# Minibinder variants against a DUF7736 domain-containing protein

A helical histidine, flanked by a threonine and a nearby proline, marked the binding site on the target, a DUF7736 domain-containing protein. The binder was a 91-residue miniprotein that presented strands and a loop to this surface.

Target sequence: MMDIQRLRNLTTGILHTDIGHVYEDIEAVTGKNGLMTHMIPNMLKAIEPWLKENVTDERYWNKVFDTEHQGEYSLPQPSESERDLMIQRFQAMPDPLLSQFT

Starting binder sequence: MKIRKIRIQPPELGGINVFEIARRPDLVVFALLVAQSEDRIKAILDIERPEDARQIEYDTEEVVRRMRGRSLEEKAEAVLDSIERWVEENL

The two are predicted to dock like this:
């Protein structure tokens, strides 16, 4: 069970709870540890396809700050293959720390 | 020194935005900004060096207070400018 306000951090990209929760929740979804601040935008993009398949209520996808959207959500644990796809998407993105620009 | 800013989306209330503040051979700094209210912006700096990496919360209170009544975009720009100066002076 996951707090809906925490889930909204991930689905909307709008912070509803403590920022530490964003780090924890991305790591829990992807199975990847050591998440750093510069990775967050790309990681959110990497998990978004899986989130859309598993969080279908349109209310989560309205990009607004919504403290009234309260409760718990049963977010499934991604399979190993689903996590592999997330990491593959993330790795295909430009690494902000290792710039491809000159 | 010119900071290269990577603005993914316009600043919005609650939006999680990450900006590149500095990029040198010995230092890369990113700033995560979140507007928690009209008058509160949280900023976390991701400071990367060859030997280590650390994250610190940057105190934005004074800058945001002086910008009272301005738009969130104007406040965020002022916070980023403050961070840029702090990095140049301290790192």
């Amino acid at each position: 069970m996951m707090d809906i306000q925490r889930l909204r951090n991930l689905t909307t990209g709008i912070l509803h709870t403590d920022i530490g929760h964003v780090y924890e929740d991305i790591e829990a979804v992807t199975g990847k540890n050591g998440l750093m601040t510069h990775m967050i935008p790309n990681m959110l993009k990497a998990i978004e396809p899986w989130l859309k398949e598993n969080v279908t209520d349109e209310r989560y996808w309205n990009k607004v700050f919504d403290t009234e959207h309260q409760g718990e959500y049963s977010l499934p644990q991604p399979s190993e293959s689903e996590r592999d796809l997330m990491i593959q998407r993330f790795q295909a993105m430009p690494d902000p720390l290792l710039s491809q620009f000159t | 020194m010119k900071i290269r800013k990577i603005r993914i989306q316009p600043p919005e209330l609650g939006g999680i935005n990450v900006f590149e503040i500095a990029r040198r051979p010995d230092l890369v700094v990113f700033a995560l900004l979140v507007a928690q209210s009209e008058d509160r912006i949280k900023a976390i700096l991701d400071i990367e060096r060859p030997e280590d990496a650390r994250q610190i919360e940057y105190d934005t209170e004074e800058v945001v207070r002086r910008m009272r009544g301005r738009s969130l975009e104007e406040k965020a720009e002022a916070v980023l400018d403050s961070i840029e100066r702090w990095v140049e002076e301290n790192l």

Binder Val18 and Phe30 initially met that histidine, target His38, while the loop ran along target Gly13 and Leu15. All structures and binding effects here were model predictions, and experiments might show otherwise. Each candidate was made from, and compared with, the best design so far, called the reference. Swaps always name binder residues.

## The loop and strand 3

The swap p.Ile16Met replaced a loop isoleucine that rested on target Gly13 and Leu15 and shared a backbone hydrogen bond with Gly13. Its predicted effect on binding was an improvement, and it became the reference. Methionine kept both neighbours without the hydrogen bond. The pose shifted, bringing binder Leu13 against target Phe65 and binder Asp46 against target Met36, so a flexible, unbranched chain may have allowed better seating.

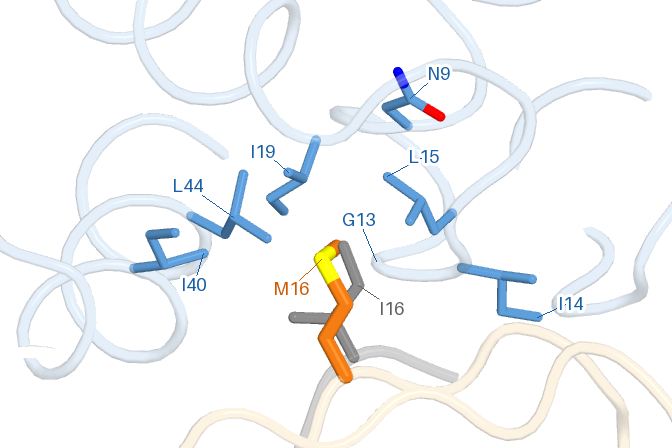
The p.Ile16Met site, with the old side chain gray, the new one orange, and target residues including Gly13 and Leu15 blue. Here and below, any dashes link polar atoms that lie close in one sampled model; some don't hold up in repeat predictions, and the text doesn't count them.

On strand 3, p.Glu48Ile replaced a glutamate lying against target Met36. The computed verdict was a large loss. The candidate could not be placed reliably on the target, leaving no contacts to explain the result.

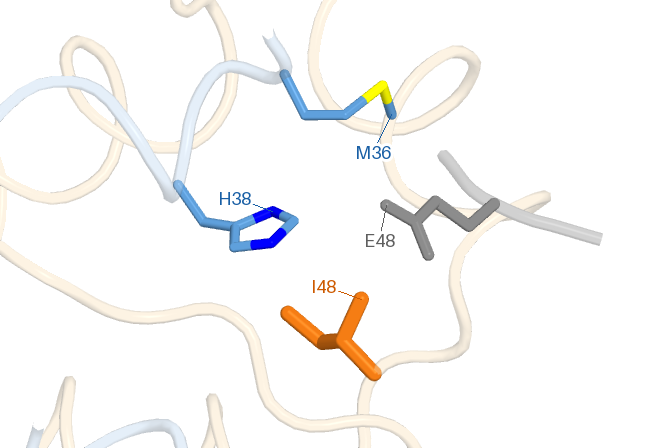
The p.Glu48Ile candidate overlaid on the reference pose, near target Met36 and His38.

Along the same strand, p.Lys42Leu changed a lysine with no stable target partner. Modelled binding improved, and the swap was kept. Leucine settled against target Ile19, probably giving that nonpolar side chain a matching surface. Binder Glu48 also gained a hydrogen bond to target His38.

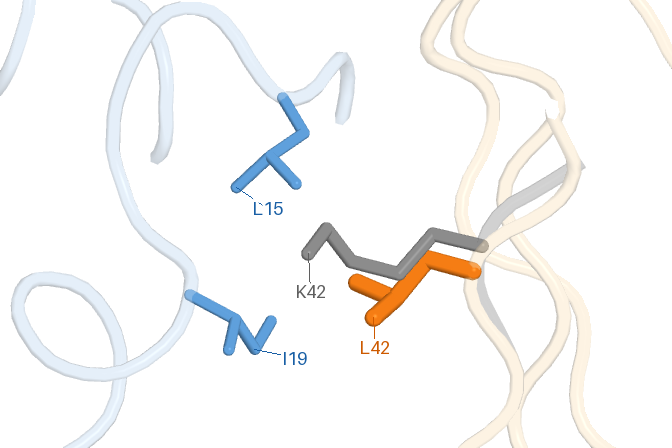
The p.Lys42Leu swap beside target Leu15 and Ile19.

With p.Leu42Arg, the leucine on target Ile19 gave way to a long, charged residue. Binding was predicted to deteriorate sharply. Arginine formed a salt bridge with target Asp18, which apparently could not make up for the lost nonpolar contact.

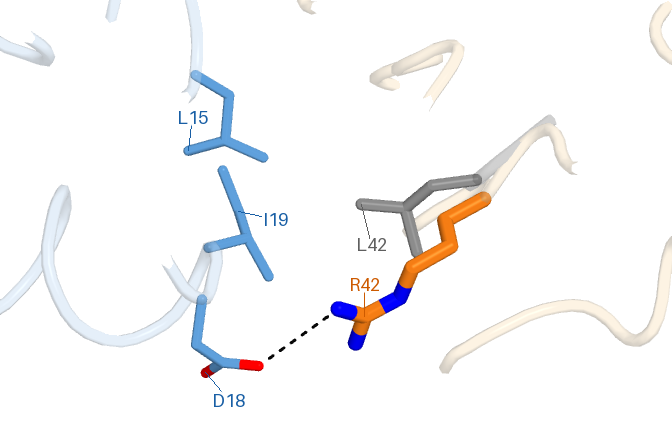
The p.Leu42Arg swap with target Leu15, Asp18 and Ile19.

## Strands 1 and 2 and the N-terminal loop

The swap p.Val34Met lengthened a strand 2 residue that touched target Leu15. Binding was expected to be severely compromised. Methionine still reached Leu15, but binder Met16 lost that contact and binder Leu42 left target Ile19. The longer chain may have crowded this shared patch.

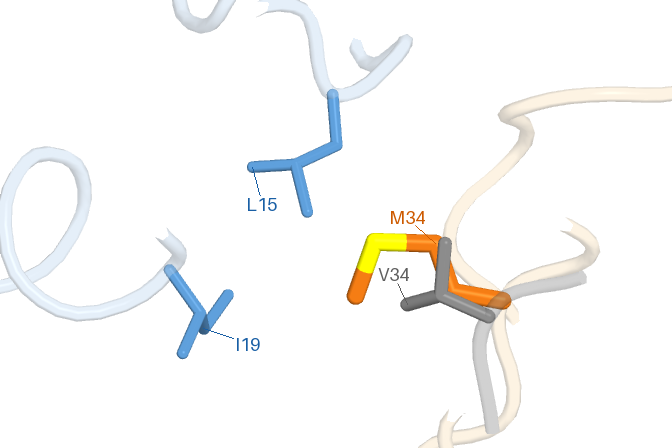
The p.Val34Met swap near target Leu15 and Ile19.

In p.Arg4Glu + p.Val18Gly, the loop arginine had no lasting target contact, whereas the strand 1 valine touched target His38, Pro41 and Leu97. The predicted effect was a large reduction in binding. Glu4 found no partner, and Gly18 only grazed Pro41. The binder shifted and made other contacts, but its Gly14 and Met16 lost their hold on target Leu15. Removing the valine side chain was a plausible cause, though neither swap was tried alone.

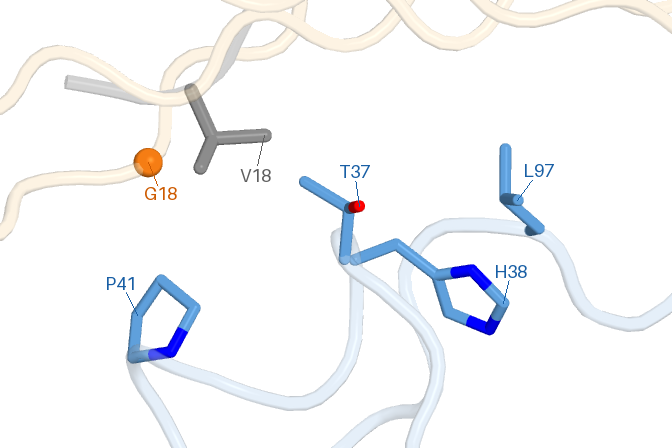
The p.Val18Gly swap among target Thr37, His38, Pro41 and Leu97.

The pair p.Arg7Asn + p.Ile8Glu altered two loop residues, neither in regular contact with the target. The modelled verdict was a gain, and both entered the reference. Asn7 lay against target Pro41, while Glu8 stayed free. Binder Arg23 also reached target Gln100, and binder Glu48 reached target Leu97. This comparison could not divide the credit between the swaps.

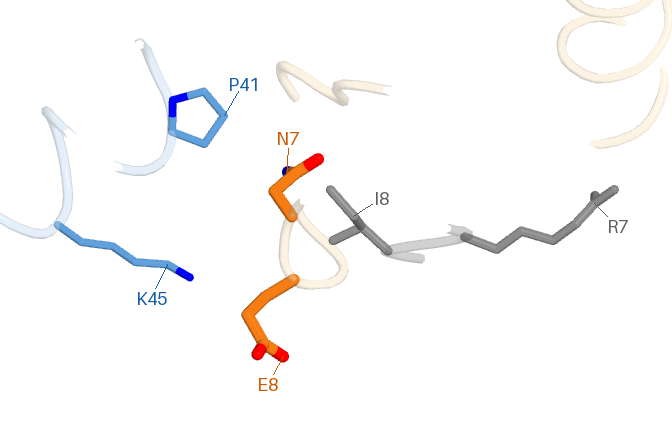
The p.Arg7Asn + p.Ile8Glu pair near target Pro41 and Lys45, with the previous binder overlaid on the new pose.

## The target's C-terminal loop and helices

In p.Arg23Ser + p.Glu48Ile, the strand 1 arginine had hydrogen-bonded to the backbone of target Pro96 and touched Gln100, while the glutamate had met target His38 and Leu97. Predicted binding was badly impaired. No dependable pose emerged. Since p.Glu48Ile alone had done the same to an earlier reference, the serine's contribution remained unknown.

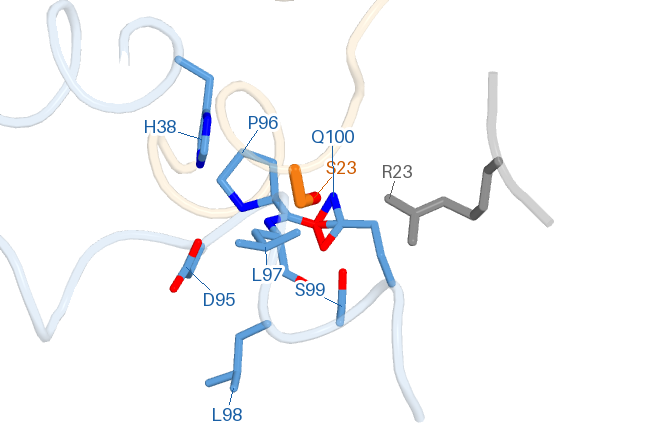
The p.Arg23Ser swap overlaid on the reference pose, near target His38, Pro96, Leu97 and Gln100.

The swap p.Glu8Asp shortened the unpartnered loop glutamate. Binding was predicted to persist about unchanged, and the reference kept Glu8. Aspartate made a salt bridge with target Lys45, while binder Arg23 left target Gln100. Salt bridges compete with water, which may explain why this one brought no net benefit.

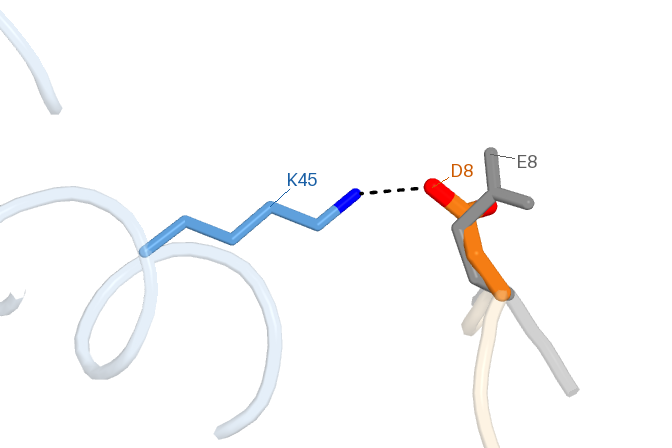
The p.Glu8Asp swap beside target Lys45.

On strand 2, p.Phe30Tyr added a hydroxyl to a ring nestled against target His38, Pro96 and Leu97. Expected binding was essentially untouched, so Phe30 stayed. Tyrosine retained only His38, and binder Arg23 and Glu48 lost contacts with the target loop. New polar links, from binder Arg4 to target Asp95 and binder Glu48 to target Ser99, may have compensated.

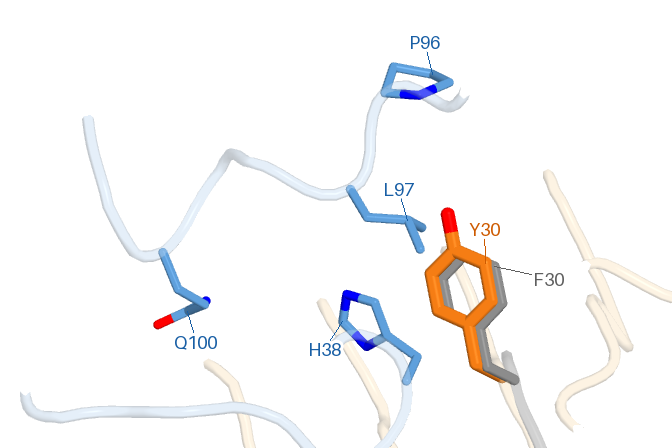
The p.Phe30Tyr swap among target His38, Pro96, Leu97 and Gln100.

The swap p.Leu42Val shortened the side chain covering target Ile19. Against the reference, its computed effect was a large reduction in binding. Valine made no consistent contact, and binder Arg23 and Phe30 both parted from target Pro96. Position 42 seemed to need reach as well as nonpolar character.

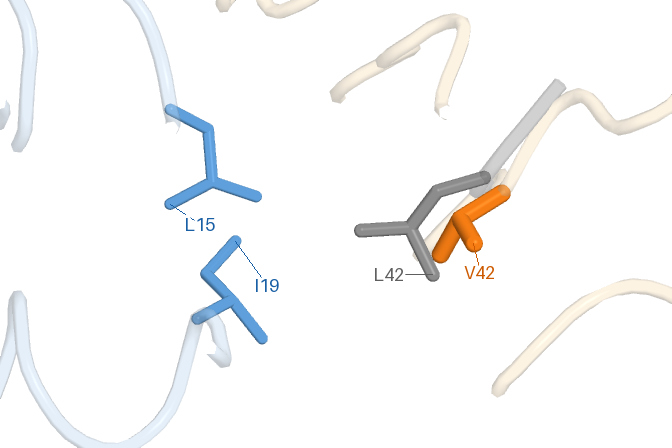
The p.Leu42Val swap near target Leu15 and Ile19.

With p.Glu8Val, the loop glutamate, still without a target partner, became nonpolar. The predicted verdict was a loss. Valine also stayed clear of the target, while binder Val18 left target His38 and binder Asp46 lost a hydrogen bond to target Thr37. Both acids fared better here, perhaps because they suited a solvent-facing spot near target Lys45.

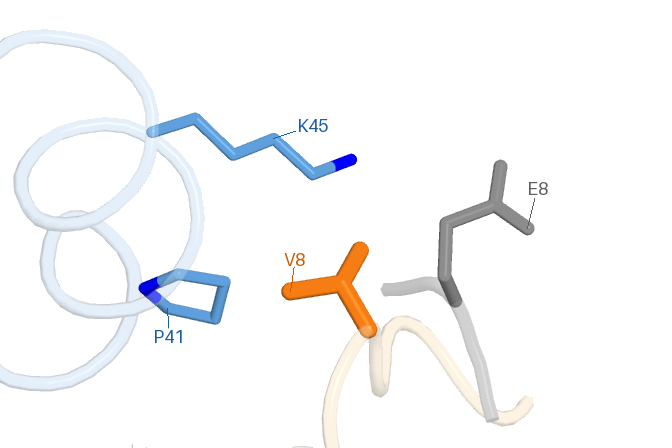
The p.Glu8Val swap near target Pro41 and Lys45.

On strand 1, p.Glu20Asn neutralized another glutamate lacking a regular target contact. Modelled binding was strongly impaired. Asparagine brushed target Leu97 and Gln100, binder Asn7 left target Pro41, and binder Arg23 and Phe30 lost target Pro96. The glutamate may have helped position its neighbours, but direct contacts did not explain its importance.

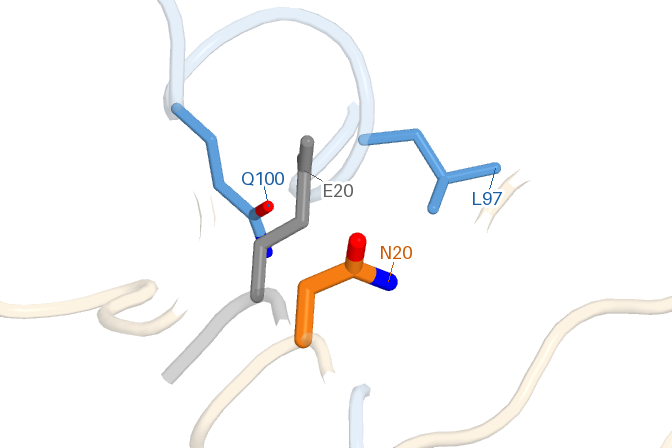
The p.Glu20Asn swap beside target Leu97 and Gln100.

## Around target Thr37 and Pro96

The swap p.Ile44Leu moved the branch point of a strand 3 side chain touching target Ile19 and Thr37. Binding was predicted to stay about the same, and Ile44 was retained. Leucine kept only Ile19, suggesting that contact with Thr37 from this position mattered little.

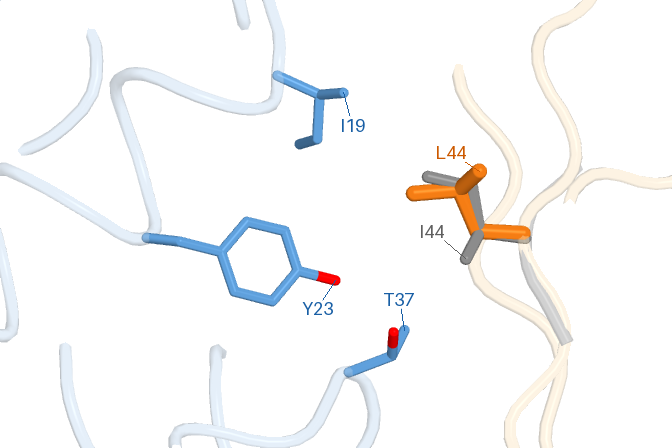
The p.Ile44Leu swap with target Ile19, Tyr23 and Thr37.

In p.Arg23Tyr, an aromatic residue replaced the arginine that bonded to the backbone of target Pro96 and leaned on Gln100. Binding was expected to be compromised. Tyrosine lay on target Leu97 instead, while binder Phe30 lost Pro96 and binder Glu48 lost Leu97. Arginine's long, flexible hydrogen-bond donor probably suited this loop's backbone better.

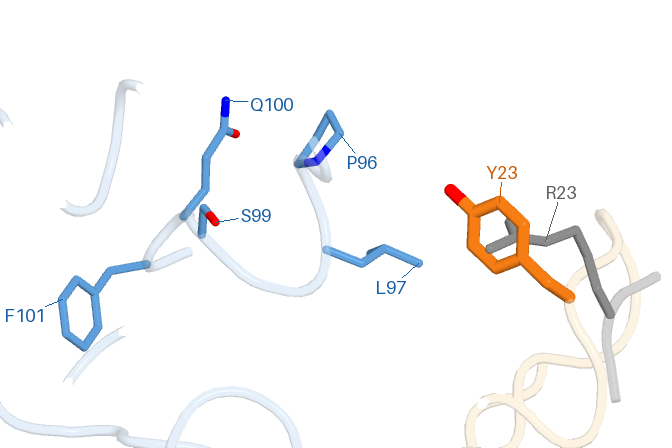
The p.Arg23Tyr swap beside target Pro96, Leu97 and Gln100.

On strand 4, p.Gln55Arg replaced a glutamine that touched target Tyr23 and hydrogen-bonded to target Thr37. The predicted effect was a reduction in binding. Arginine kept Tyr23 but bonded to the backbone of target Leu35, and binder Arg23 and Glu48 lost packing against the target loop. The shorter, neutral amide seemed a better match for Thr37.

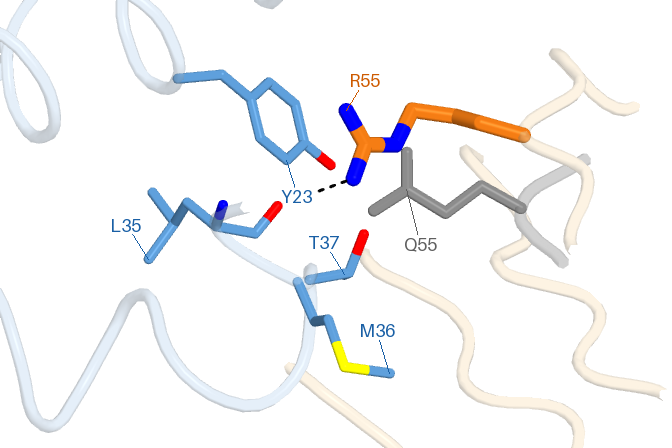
The p.Gln55Arg swap among target Tyr23, Leu35, Met36 and Thr37.

The swap p.Asp46Glu extended a strand 3 aspartate that touched target Met36 and Thr37 and hydrogen-bonded to the backbones and side chains of target Thr37 and His38. The computed verdict was a gain, and the swap was kept. Glutamate gave up the bond to the Thr37 side chain, held the others and added packing against His38. Binder Arg23 and Gln55 gained bonds to the backbones of target Leu97 and Thr37, respectively, although binder Val18 left His38 and Arg23 left target Gln100. The extra methylene may have given this polar network more suitable spacing.

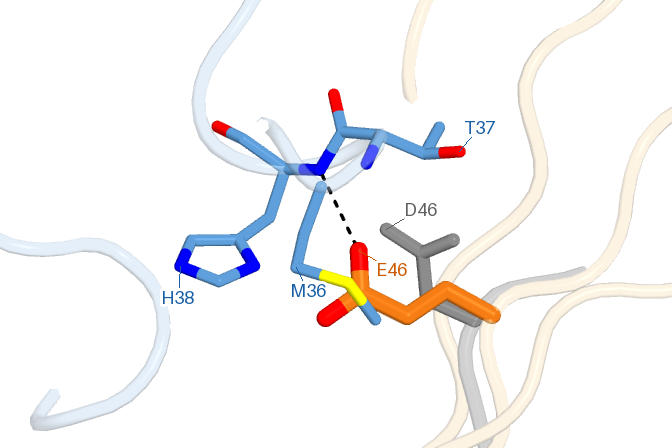
The p.Asp46Glu swap against target Met36, Thr37 and His38.

## The whole interface

The best design carried p.Arg7Asn + p.Ile8Glu + p.Ile16Met + p.Lys42Leu + p.Asp46Glu. Its predicted binding was far better than that of the start, and its interface was modelled with confidence.

Final binder sequence: MKIRKINEQPPELGGMNVFEIARRPDLVVFALLVAQSEDRILAILEIERPEDARQIEYDTEEVVRRMRGRSLEEKAEAVLDSIERWVEENL

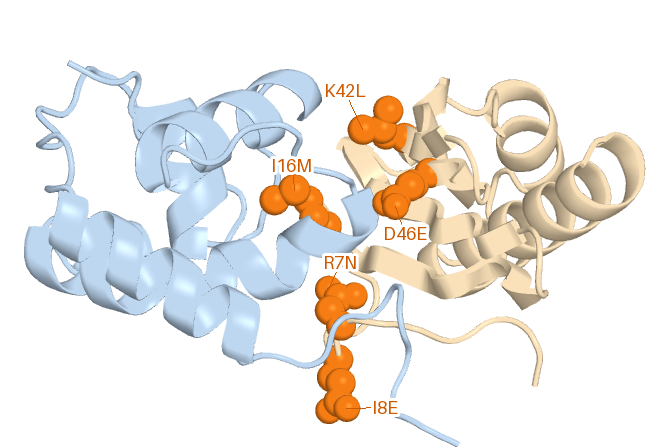
The final complex, with the target pale blue, the binder pale orange, and side chains differing from the start as orange spheres.

The predictions favored a polar anchor with nonpolar packing on either side. At the anchor, binder Glu46 offered a carboxylate to the backbone of target Thr37 and His38, supported by the amide of binder Gln55. On one side, target Leu15 and Ile19 were met by the binder's Gly14 backbone, flexible Met16, compact Val34, and leucines at 32 and 42. On the other, binder Val18 and Asn7 covered target Pro41, while an aromatic ring at binder position 30 met target His38 and binder Arg23 held the backbone of target Pro96 and Leu97.

The predictions also favored an acid at binder position 8 and glutamates at 20 and 48, and they tolerated Tyr30 and Leu44. Binder choices to avoid were a positive charge or a short valine at 42, methionine at 34, isoleucine at 48, asparagine at 20, valine at 8, tyrosine at 23, arginine at 55 and, less certainly, glycine at 18.